# Designing a minibinder against a Halomonas acetyltransferase

The target is an acetyltransferase (GNAT) family protein from Halomonas.

Target sequence: MERLALQKMDDVRFAERLILGNMQADYMRHDMKWDSNQFAKSWLETTNYALKNGKQTIGLVRVKIQAELFYLIDLQVMESWRGQGVGSKVLDEVRYKAREANCVALRLKVFADSEAVQLYLRKGFQTVKQEGALLFMEARL

Starting binder sequence: MTEEERKELIELMRDFFSDPNLLEEYKEAIRKAINEGASPEEILKALRDYEEWTRSKDPFSFKKKDDQ

Co-folded model of the target and the binder:
Amino acid sequence: MERLALQKMDDVRFAERLILGNMQADYMRHDMKWDSNQFAKSWLETTNYALKNGKQTIGLVRVKIQAELFYLIDLQVMESWRGQGVGSKVLDEVRYKAREANCVALRLKVFADSEAVQLYLRKGFQTVKQEGALLFMEARL
Amino acid sequence: MTEEERKELIELMRDFFSDPNLLEEYKEAIRKAINEGASPEEILKALRDYEEWTRSKDPFSFKKKDDQ
Repeated sequence: MERLALQKMDDVRFAERLILGNMQADYMRHDMKWDSNQFAKSWLETTNYALKNGKQTIGLVRVKIQAELFYLIDLQVMESWRGQGVGSKVLDEVRYKAREANCVALRLKVFADSEAVQLYLRKGFQTVKQEGALLFMEARL
Repeated sequence: MTEEERKELIELMRDFFSDPNLLEEYKEAIRKAINEGASPEEILKALRDYEEWTRSKDPFSFKKKDDQ
């Protein structure tokens, strides 16, 4: 792994394909249906990054800041790059960006049966609410 | 604070503290802020942000674990 960076990007079709490729089984397992129109609206309200390793795009990060709260809307890593600590390093960068923006907390949603829950717990997130299969997690800064 | 905002605050507080899916530890954090003198405006803002976060209907994108 050379050098991880977040680079602003505007390729919504690429992002949609990546998210669906990564998440379709999770959506099916939890009876959730993807809504492309809602995604397109969300895209306009978020800051959207390609996750880069050198010049190679290896994932997607989407965030939203509102009222001193930093929302991690998406963190997607391409399959060939999983299991290499990429998510942890991205969360360190996300935390840094949130502090630079004077945010007081990070927030996200995650499926309760996702392996990512353990990563979030290790990075200082705690569960605020569970509604069905969905956890709402927050890390105070 | 406007009368409309006061009515909203009362409703949001009722909904927040009666939510069976909200962990008690988080309810206690809001109670602590109130007891420590957070203004009605600060509490209203916090509860609005909470409601927007938890009631959002945009597709959420959650990553698979990738840190091993």

All structures here are computed, so every effect on binding is a prediction rather than a measurement.

1. Asp19→Glu. In the starting binder, loop residue Asp19 forms a salt bridge with the target's Lys129. The edit is predicted to diminish binding and is dropped. Glu19 still touches Lys129, but the bridge is gone. The charge is the same, so the extra methylene probably carries the carboxylate out of position.

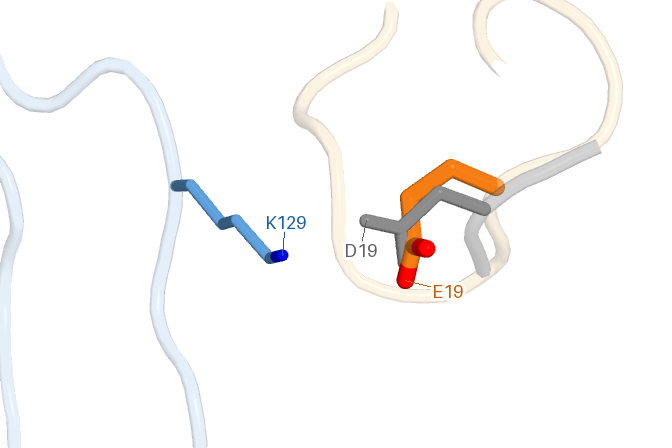
Asp19→Glu beside Lys129, with the old side chain gray, the new one orange and target residues blue. In every panel, a dashed line is a polar contact in that particular model; a bond that most other predictions lack is treated as absent in the text.

2. Trp53→Tyr. Trp53, in the binder's third helix, lies against the target's Tyr71, Arg107, Val128, Phe136 and Met137. This candidate is predicted to bind far more weakly and is discarded. It yields no reliable bound arrangement to inspect, but a phenol ring plausibly cannot cover this largely nonpolar patch as the broader indole does.

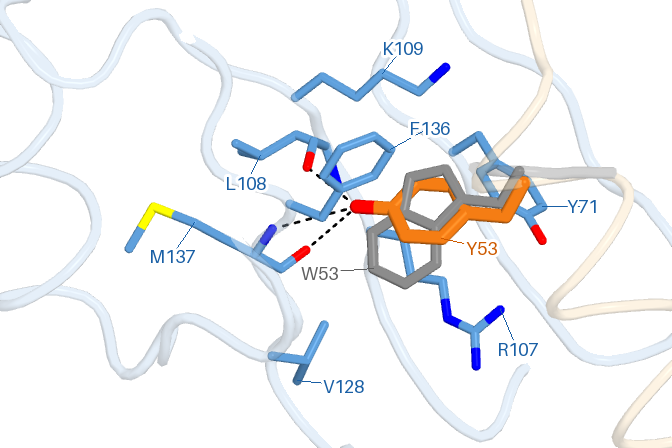
Trp53→Tyr among target residues including Tyr71, Arg107, Val128, Phe136 and Met137.

3. Glu52→Asp. The binder's neighboring Glu52 makes a salt bridge with the target's Lys64 and a hydrogen bond to Gln66. Predicted binding is about the same, so Glu stays. The shorter Asp keeps the hydrogen bond and loses the bridge, which suggests that the bridge contributes little.

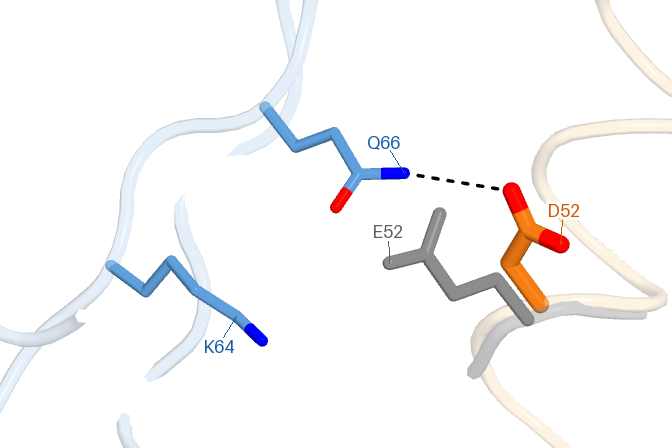
Glu52→Asp with target residues Lys64 and Gln66.

4. Phe62→Asn. Phe62, in a binder loop, only grazes the target's Gln76 and Val110. The edit leaves predicted binding essentially unchanged and is not kept. The binder shifts, bringing Asn62 against the target's Met32, Phe111 and Leu134. A small amide probably gains little from such nonpolar neighbors.

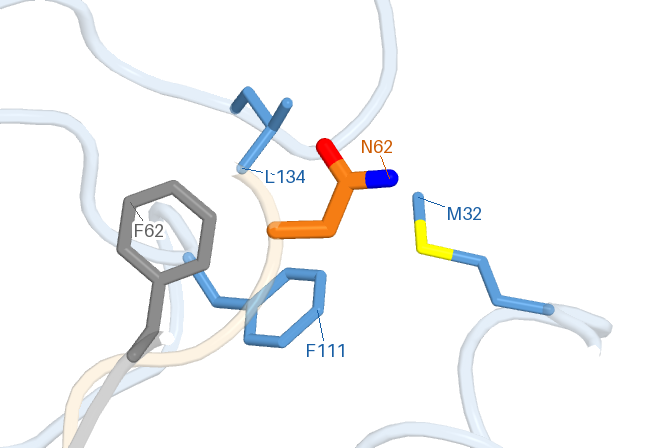
Phe62→Asn near the target's Met32, Phe111 and Leu134, with the old binder laid onto the new pose.

5. Asn21→Pro. Binder loop residue Asn21 rests against the target's Lys129. Proline is predicted to destabilize the complex severely and is rejected. No dependable model of the complex emerges. Proline restricts the backbone and removes its amide hydrogen, and either change could keep this loop from fitting along the target's strand.

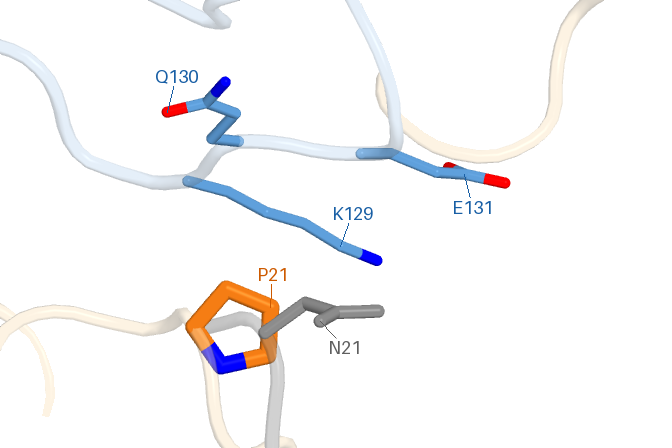
Asn21→Pro beside the target's Lys129, Gln130 and Glu131.

6. Phe62→Leu. This edit returns to the binder ring that skims the target's Gln76 and Val110. Predicted binding hardly moves, and Phe remains. Leu62 meets the target's Leu75, while binder Asp58 loses a hydrogen bond to the target's Ser42. With aromatic, aliphatic and polar residues faring alike, position 62 seems to bear little load.

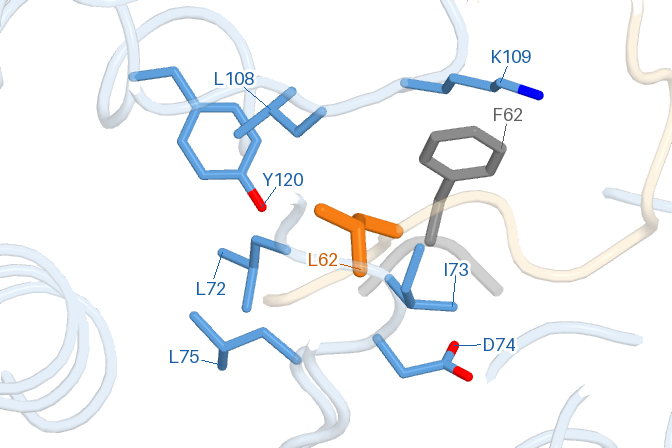
Phe62→Leu with target residues including Leu75, Leu108 and Lys109.

7. Ser61→Ala. In the same binder loop, Ser61 brushes the target's Ile73, Asp74 and Gln76. The complex is predicted to be about as stable as before, and the edit is set aside. Ala61 makes backbone hydrogen bonds with the target's Ile73 and Lys109, but other contacts lapse, including the Asp58 bond to Ser42. Gains and losses may cancel.

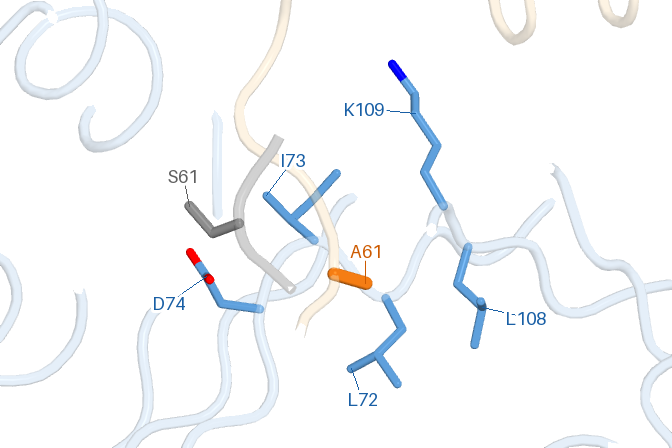
Ser61→Ala near the target's Ile73 and Lys109, with the old binder laid onto the new pose.

8. Leu23→Thr. Binder loop residue Leu23 leans on the target's Val128, and their backbones are hydrogen bonded. The edit is predicted to boost binding, making this candidate the best design so far. Thr23 keeps the backbone pairing, touches both Thr127 and Val128 of the target, and hydrogen bonds to their main chain through its hydroxyl. Binder Trp53 also gains a backbone bond to the target's Lys109. The likely advantage is that a strand edge exposes polar groups that threonine can satisfy and leucine's side chain cannot.

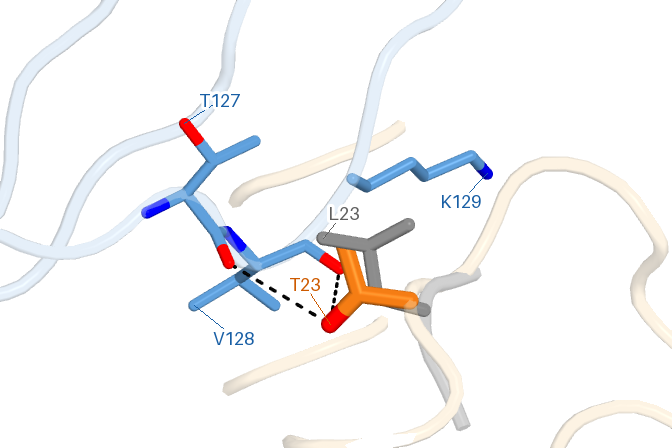
Leu23→Thr beside the target's Thr127, Val128 and Lys129.

9. Asp49→His. In the third helix of the Thr23 binder, Asp49 contacts the target's Leu69. Predicted binding holds level, so Asp is retained. His49 reaches the target's Gln66 as well as Leu69, but neither the added contact nor the loss of negative charge appears to matter.

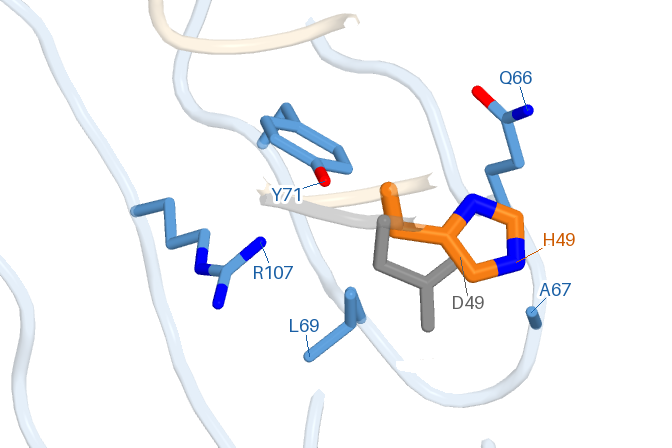
Asp49→His with target residues including Gln66 and Leu69.

10. Phe60→Tyr. Binder loop residue Phe60 sits against the target's Met32 and Leu134. No appreciable change in binding is predicted, and the edit is left behind. Tyr60 lies against the target's Trp34 and Phe39 instead, while binder Phe62 moves in on Met32 and Phe111. The loop seems able to trade one hydrophobic arrangement for another.

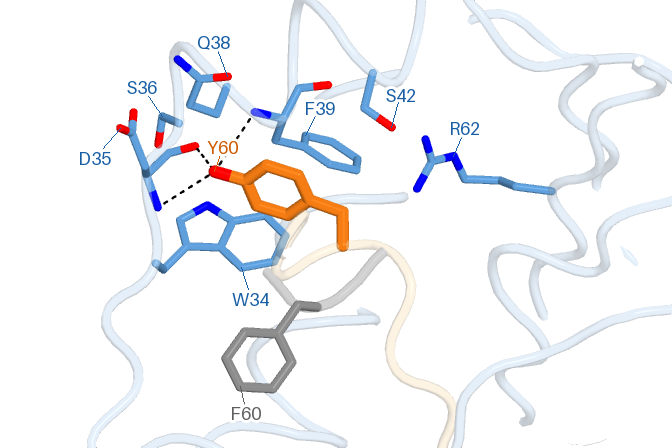
Phe60→Tyr near the target's Trp34 and Phe39, with the old binder laid onto the new pose.

11. Lys45→Ala. Lys45, in the binder's third helix, has only glancing contact with the target's Ala67 and Glu68. This candidate is predicted to bind about as tightly as the best design so far and does not replace it. The binder shifts, and Ala45 makes no lasting contact, so the lysine was probably adding little.

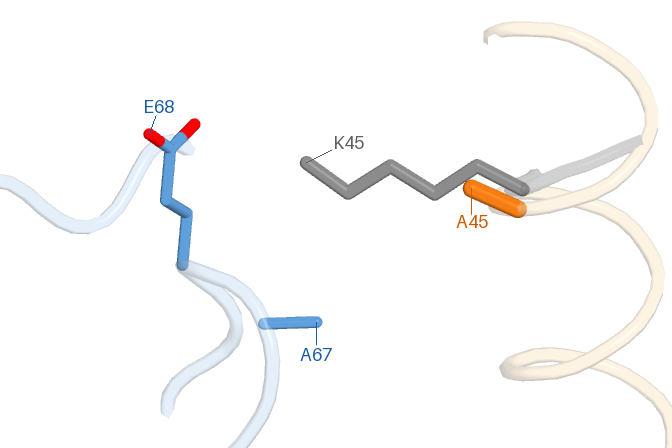
Lys45→Ala with target residues Ala67 and Glu68.

12. Lys63→Pro. In the binder's fourth helix, Lys63 touches the target's Met23 and Phe111, and its backbone hydrogen bonds to Gln76. The predicted effect is neutral, and Lys stays. Pro63 settles against the target's Leu72, Leu75 and Lys109. Unlike the loop around position 21, this region appears adaptable enough to accommodate proline.

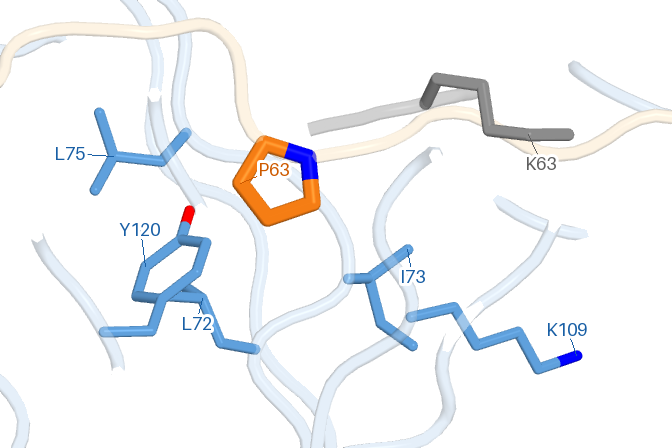
Lys63→Pro near the target's Leu72, Leu75 and Lys109, with the old binder laid onto the new pose.

13. Leu22→Val. Next to Thr23 in the binder loop, Leu22 presses against the target's Val128. Valine is predicted to stabilize the complex and joins Thr23 in the best design so far. Val22 itself only skims the target's Val128 and Lys129, but binder Asn21 now reaches Gln130 and binder Tyr50 reaches Val128. The benefit may be indirect: a side chain branched at its β-carbon favors an extended backbone and could seat its neighbors better along the strand.

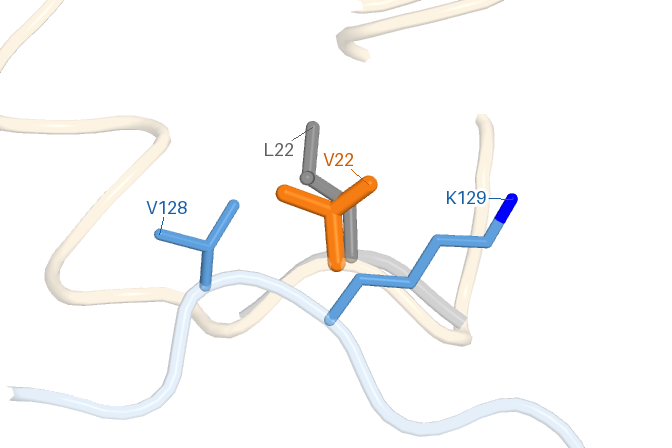
Leu22→Val beside the target's Val128 and Lys129.

14. Ser61→Gly. Binder Ser61 now lies at the fringe of the target's Ile73, Asp74 and Leu75. Removing its side chain makes little predicted difference, and the edit is not adopted. Gly61 has no persistent target contact. Together with the alanine result, this suggests that the serine hydroxyl is dispensable.

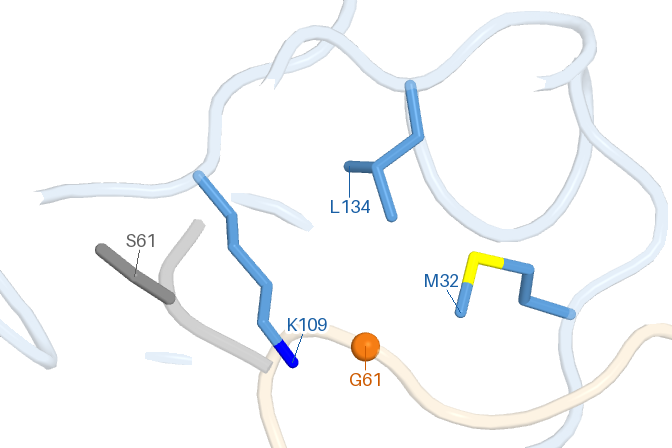
Ser61→Gly with the target's Met32, Lys109 and Leu134, the old binder laid onto the new pose.

15. Lys45→Met. In the best design so far, Lys45 donates a hydrogen bond to the backbone of the target's Ala67. Binding is predicted to stay much the same, so Lys is kept. Met45 cannot make that bond and finds no steady partner. As with alanine, losing the amine seems to cost little.

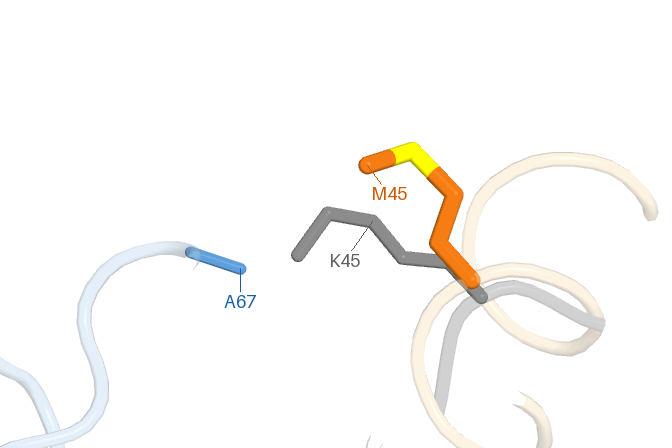
Lys45→Met beside the target's Ala67.

16. Tyr50→Phe. Tyr50, in the binder's third helix, rests on the target's Val128. This candidate is predicted to bind more tightly and becomes the best design so far. Phe50 contacts both Val128 and Lys129. Binder Val22 closes on Lys129 and binder Trp53 on the target's Leu108, although Thr23 loses its side-chain bond to the Val128 backbone. Without a hydroxyl to accommodate, the ring probably fits more snugly against the valine and the lysine's hydrocarbon stem.

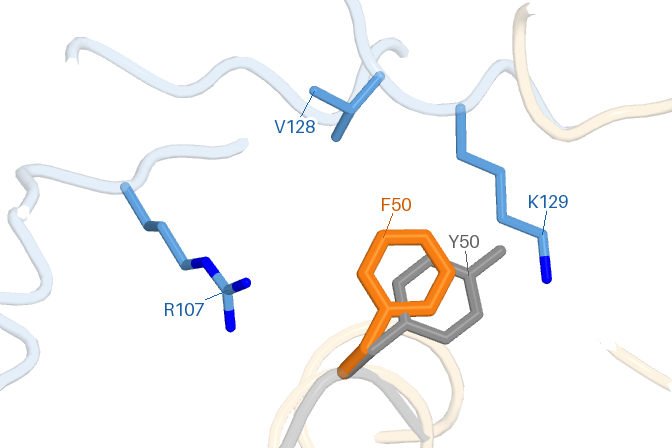
Tyr50→Phe with target residues Arg107, Val128 and Lys129.

17. Val22→Ile. Binder Val22 now lies against the target's Lys129. Predicted binding is about equal, and Val remains. Ile22 keeps that contact, while binder Asn21 loses touch with the target's Gln130. Isoleucine is β-branched like valine and as large as leucine, so shape probably matters more than size here.

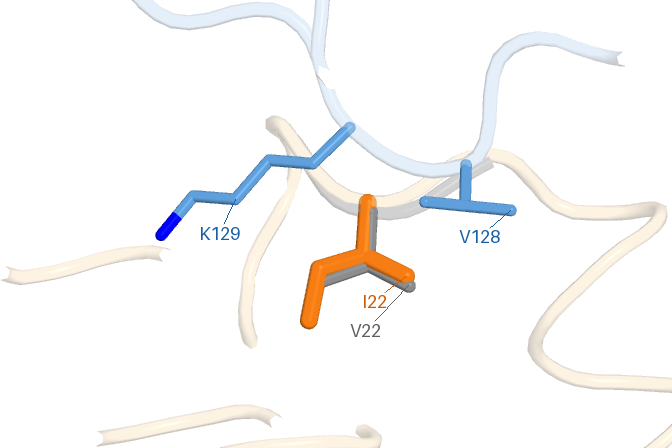
Val22→Ile beside the target's Val128 and Lys129.

The best design overall is candidate 16, which carries Leu22→Val + Leu23→Thr + Tyr50→Phe. It is predicted to bind far more tightly than the starting binder, and its interface is modeled with confidence.

Final binder sequence: MTEEERKELIELMRDFFSDPNVTEEYKEAIRKAINEGASPEEILKALRDFEEWTRSKDPFSFKKKDDQ

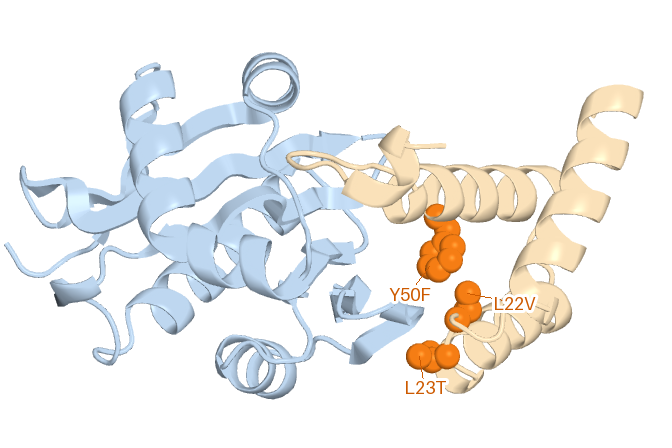
The whole final complex, with the target pale blue, the binder pale orange and the side chains that differ from the start as orange spheres.

The predictions favor a binder that fits closely along the target's strand from Thr127 to Gln130. On the binder, that means Asp at 19 for the salt bridge to Lys129, Asn at 21 with its backbone paired to Gln130, β-branched Val or Ile at 22, and Thr at 23 to hydrogen bond with the strand's main chain. From the third helix, they favor Phe at 50 over Val128 and Lys129, and the broad ring of Trp at 53 on the patch around Tyr71, Val128 and Phe136. Binder Tyr26, Thr54 and Pro59 also contact the target, but no edit tests their importance.

The substitutions to avoid are Tyr at 53 and Pro at 21, both predicted to be very costly, and the longer Glu at 19. Leu at 22 or 23 and Tyr at 50 are also less favored. Binder positions 45, 49, 52 and 60 to 63 tolerate the edits tried, and new contacts there bring no clear predicted gain.